# Substitutions in a minibinder against a GYD domain-containing protein

The target was a GYD domain-containing protein, modelled with this sequence: MPRYIVTGCYTPSAMKAMIESPGDREAAARAIVEAAGGALESYYLTTGDSDFAIQVTIDDASSLLAGLLATGASGTVSNLKTVRAFTSDEFTAMQKKAGGIAKSYKAPGN

The starting binder had 64 residues: SERVRDNRRYVANMISDPGFGFTEKDLRDLYDLFRAEAKKSRGDRVKRQALLSAAEVILEHLNS

Predicted starting complex, target first:
Amino acid sequence: MPRYIVTGCYTPSAMKAMIESPGDREAAARAIVEAAGGALESYYLTTGDSDFAIQVTIDDASSLLAGLLATGASGTVSNLKTVRAFTSDEFTAMQKKAGGIAKSYKAPGN
Amino acid sequence: SERVRDNRRYVANMISDPGFGFTEKDLRDLYDLFRAEAKKSRGDRVKRQALLSAAEVILEHLNS
């Protein structure tokens, strides 16, 4: 199942609403991701240029885009960025595949 | 508006990244969905504009 890292910011109006009525933002994020057909693997509030970072697994990237865009269009979040992510084990497998392909090339003297 | 521009940037960046593997059908389905959601948002002008603008970005990408 494909994996993604999503970062973004809470808008000023969303922050005001959350201060006035504190709640579980991880549960809110999980609800959006599950409605899109995915799973929330982690949620962190962060320092720096973004306010949160989440890790999502989902087969249908178009459903993820639809859910996140709807959230951004409603004015709750801004500055959304999504990247495809690979685990360390997946990267190790990619390295082994690259090594195998390189060995298949005809070397000088063959 | 800032919300509209922000949403356009997000859609443009995501649909142009080959790592997501969007098909032409996926993009056409997203286009239709965003226009349908915009119709549901008639009472929120900025949300409606953000959704329509996102749909426009998809159409521009399909025609490129």

All structures and outcomes here were computed rather than measured, with each effect judged by comparing predicted interfaces.

Trial 1. F to M at position 20, in a binder loop, was predicted to be helpful relative to the starting design. The phenylalanine had rested against the target's Y4, A61, T82 and V83. Methionine exchanged A61 for R84 and kept the others, perhaps because a flexible hydrophobic chain followed these strands better than a rigid ring. This variant became the reference, the best design so far and the basis for the next substitution.

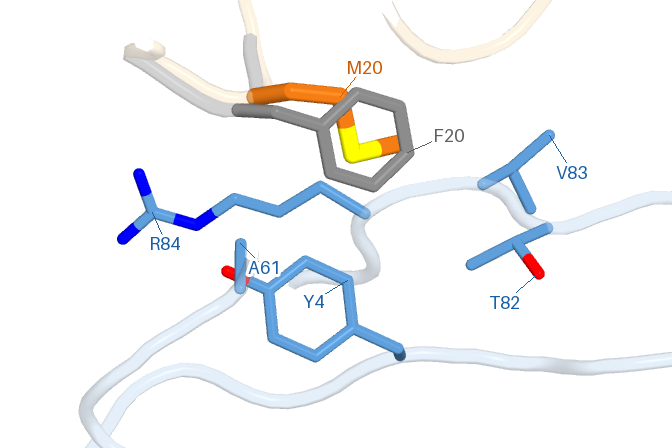
F to M at position 20 near target Y4, A61, T82, V83 and R84, with the old side chain gray, the new one orange and target residues blue. Here and below, any dashes link polar atoms that lie close in one sampled model; the description keeps to bonds found in a majority of the models.

Trial 2. A to F at position 54, in the binder's third helix, came out as very harmful in the prediction. Alanine had fitted against the target's L69, whereas the variant could not be placed reliably. There was probably too little room for a ring, and alanine stayed.

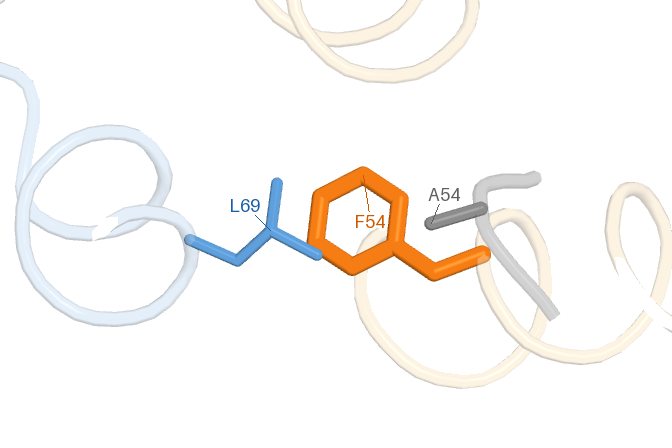
A to F at position 54, beside target L69.

Trial 3. The prediction for E to N at position 37, in the second helix, was a helpful effect. Neither side chain touched the target consistently, although the binder's L51 gained contact with the target's L69. The benefit may have been indirect, through a small shift in the helices. N37 joined M20 in the reference.

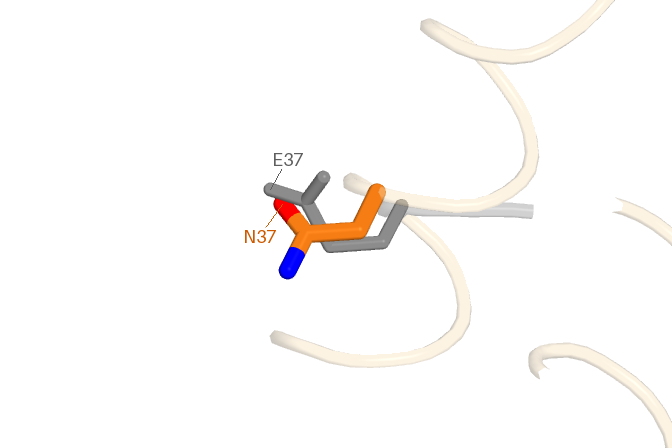
E to N at position 37, with no target residue near enough to draw.

Trial 4. Y to V at position 10, in the first helix, was predicted to be very harmful. Tyrosine had spanned the target's L65, L68, L80, K81 and T82 and formed a hydrogen bond to T82. Valine reached only L80, and a new contact between binder M14 and target L64 apparently could not make up the loss.

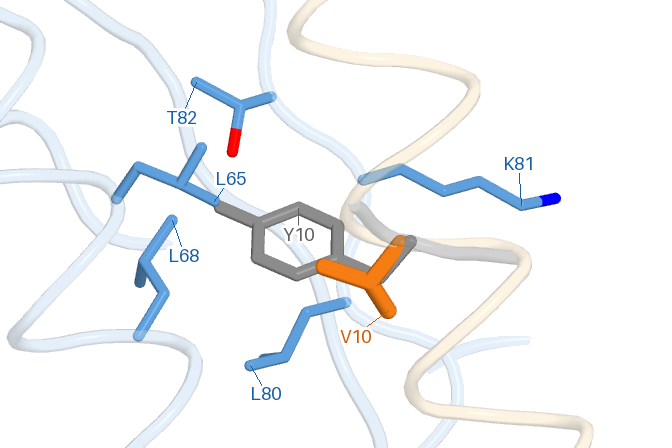
Y to V at position 10, among target L65, L68, L80, K81 and T82.

Trial 5. N to D at position 7, also in the first helix, had a strongly harmful predicted effect. Asparagine had touched the target's L69 and G72 and hydrogen-bonded to the backbone of G72 and A73. Aspartate kept only L69, while the binder's R3 moved from target A73 and G75 to the G72 backbone. A likely cause was that aspartate, though similar in shape, cannot donate hydrogen bonds to backbone carbonyls.

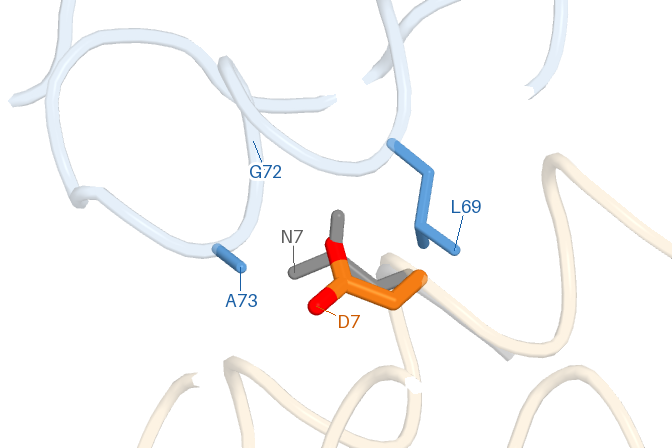
N to D at position 7, with target L69, G72 and A73.

Trial 6. With Y to E at position 10, the predicted result was very harmful. No dependable binding arrangement emerged, so glutamate's contacts were unknown. A charged group was presumably a poor replacement for the ring that had covered the target's L65, L68 and L80.

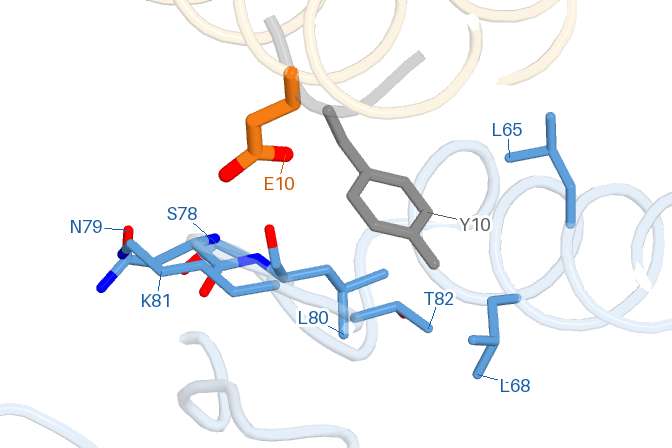
Y to E at position 10, overlaid on the reference's pose near target L65, L68, L80 and T82.

Trial 7. Y to G at position 10 was likewise predicted to be very harmful, and the binder's placement became uncertain. Glycine offered no side chain to cover the target's leucines or bond to its T82, and may also have loosened the binder's first helix.

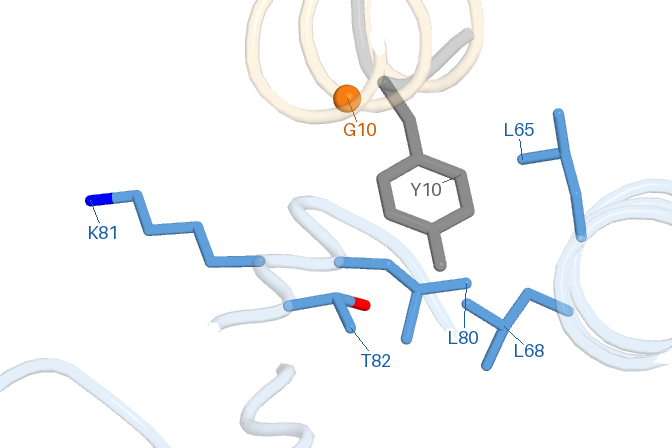
Y to G at position 10, with target L65, L68, L80, K81 and T82.

Trial 8. Modelling marked L to F at position 30, in the second helix, as highly harmful. Leucine had lain against the target's S62, and the variant gave no trustworthy complex to compare. The larger ring may have crowded either the interface or the binder's own core.

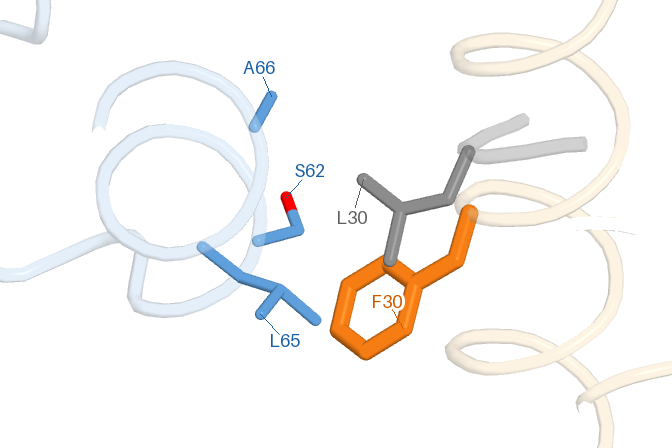
L to F at position 30, near target S62, L65 and A66.

Trial 9. K to T at position 47, in the third helix, was predicted to be very harmful. Lysine had stretched along the target's A73 and S74. Threonine kept A73 and even hydrogen-bonded to its backbone, but lost S74. Lysine's reach, charge or greater preference for helices may have mattered more than the added bond.

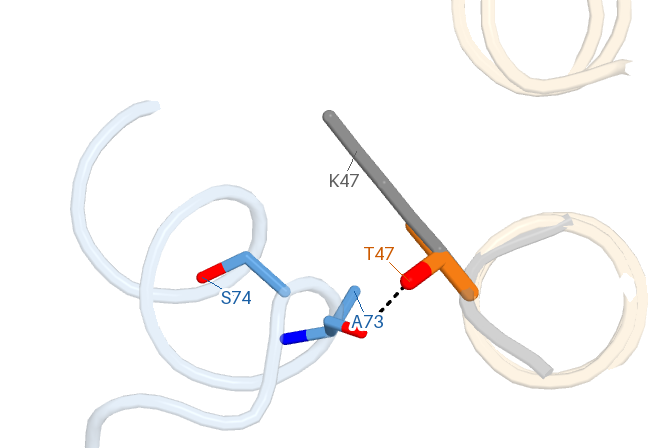
K to T at position 47, beside target A73 and S74.

Trial 10. For M to L at position 20, back in the loop, the computed effect was strongly harmful. In the current reference, methionine touched the target's Y4, T82 and V83, whereas leucine met only Y4 and R84. Contacts along the binder's second helix also shifted. Both phenylalanine and methionine had reached T82 and V83, suggesting that hydrophobicity was not enough without the length to cover that strand.

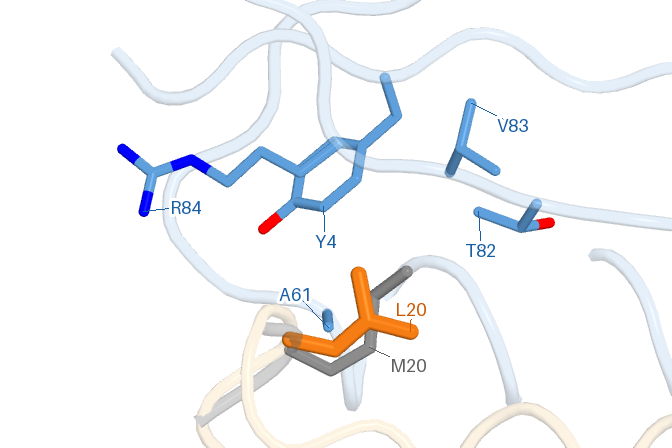
M to L at position 20, with target Y4, A61, T82, V83 and R84.

Trial 11. F to R at position 22, in the same loop, was very harmful by prediction. Phenylalanine had covered the target's A61, S62 and L65, and with arginine the binder had no reliable placement. This largely nonpolar patch of helix probably offered little compensation for burying a charge.

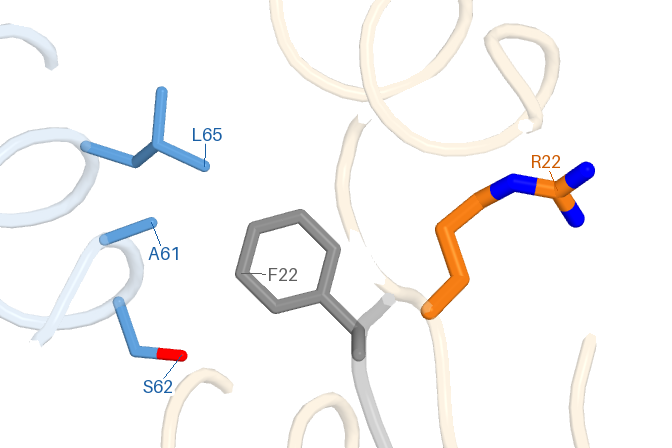
F to R at position 22, near target A61, S62 and L65.

Trial 12. R to L at position 3, early in the first helix, was predicted to be harmless, leaving the design about level with the reference. Leucine still touched the target's A73 but lacked arginine's hydrogen bond to that backbone and its contact with target G75. Those interactions seemed dispensable here, though without a gain the reference kept R3.

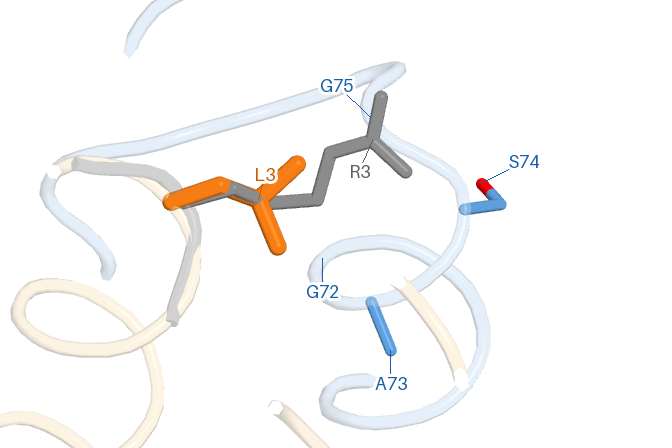
R to L at position 3, beside target G72, A73, S74 and G75.

Trial 13. K to V at position 47 gave a very harmful predicted outcome. Unlike lysine on the target's A73 and S74, valine held no lasting contact, and the binder's N7 and R3 lost touch with target G72 and G75, respectively. Together with threonine, this suggested that short, beta-branched side chains suited this helical position poorly.

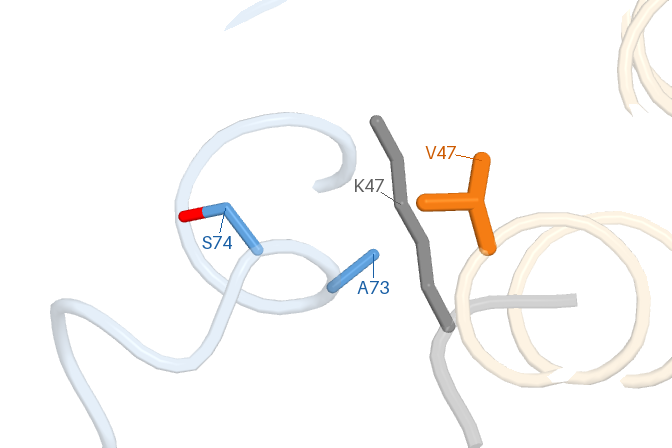
K to V at position 47, with target A73 and S74.

Trial 14. L to Y at position 51, in the third helix, was predicted to be helpful. Both residues lay against the target's L69 and A73, and the binder's A54 actually lost contact with L69, so the contacts alone did not explain the gain. The broad ring may have covered the same surface more fully. Y51 was carried into the reference.

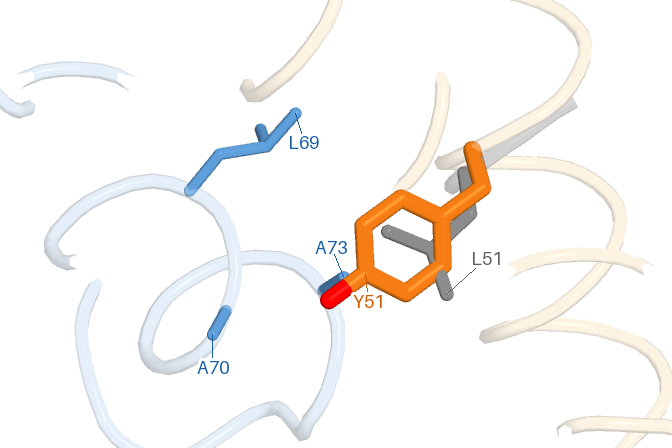
L to Y at position 51, near target L69, A70 and A73.

Trial 15. Against that reference, Y to W at position 10 was computed to be very harmful. Tryptophan kept most of tyrosine's partners, including a hydrogen bond to target T82, but packed against L69 in place of T82. Despite added contacts elsewhere, the binder's R3 and N7 lost hydrogen bonds to the backbone of target A73 and G72, respectively. The bulkier ring may have displaced the first helix.

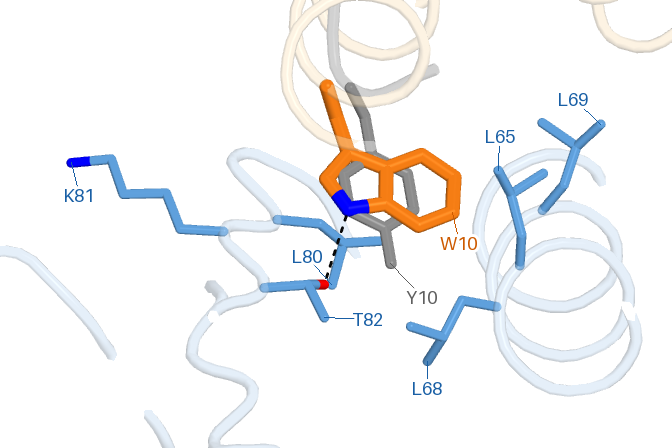
Y to W at position 10, among target L65, L68, L69, L80, K81 and T82.

Trial 16. A to W at position 50, in the third helix, was predicted to be harmful, though less severely. Alanine had touched only the target's A73, while tryptophan also reached L69 and G72 and hydrogen-bonded to the L69 backbone. Meanwhile, the binder's R3 shifted from target A73 and G75 to G72. The extra bulk perhaps disturbed the surrounding fit, and alanine was retained.

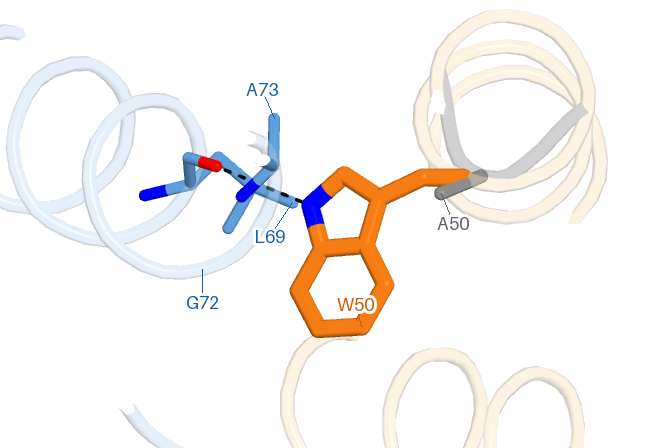
A to W at position 50, with target L69, G72 and A73.

The best design overall came from trial 14 and combined F to M at position 20, E to N at position 37 and L to Y at position 51. It ranked far above the start, with a confidently predicted interface.

Its sequence was: SERVRDNRRYVANMISDPGMGFTEKDLRDLYDLFRANAKKSRGDRVKRQAYLSAAEVILEHLNS

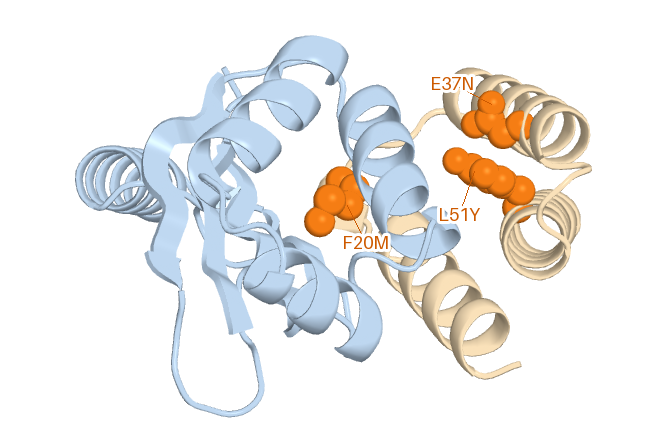
The final complex, with the target pale blue, the binder pale orange and side chains that differ from the start as orange spheres.

For this target, the predictions favored a closely fitted hydrophobic face over its helix from A61 to S74 and its strand around T82. On the binder, position 10 called for tyrosine, whose ring and hydroxyl supplied both packing and a hydrogen bond, and position 7 for a neutral donor such as asparagine. The loop fared best with a long, flexible methionine at 20 and a nonpolar ring at 22. The third helix favored lysine at 47 and tyrosine at 51, near the target's A73, while asparagine at 37 appeared to help indirectly and position 3 tolerated leucine.

The predictions argued against introducing charge at binder positions 7, 10 and 22, against shrinking or enlarging Y10, and against shorter, branched side chains at 20 and 47. They also disfavored bulky rings at 30, 50 and 54, even where, as at 50, the ring added contacts with the target.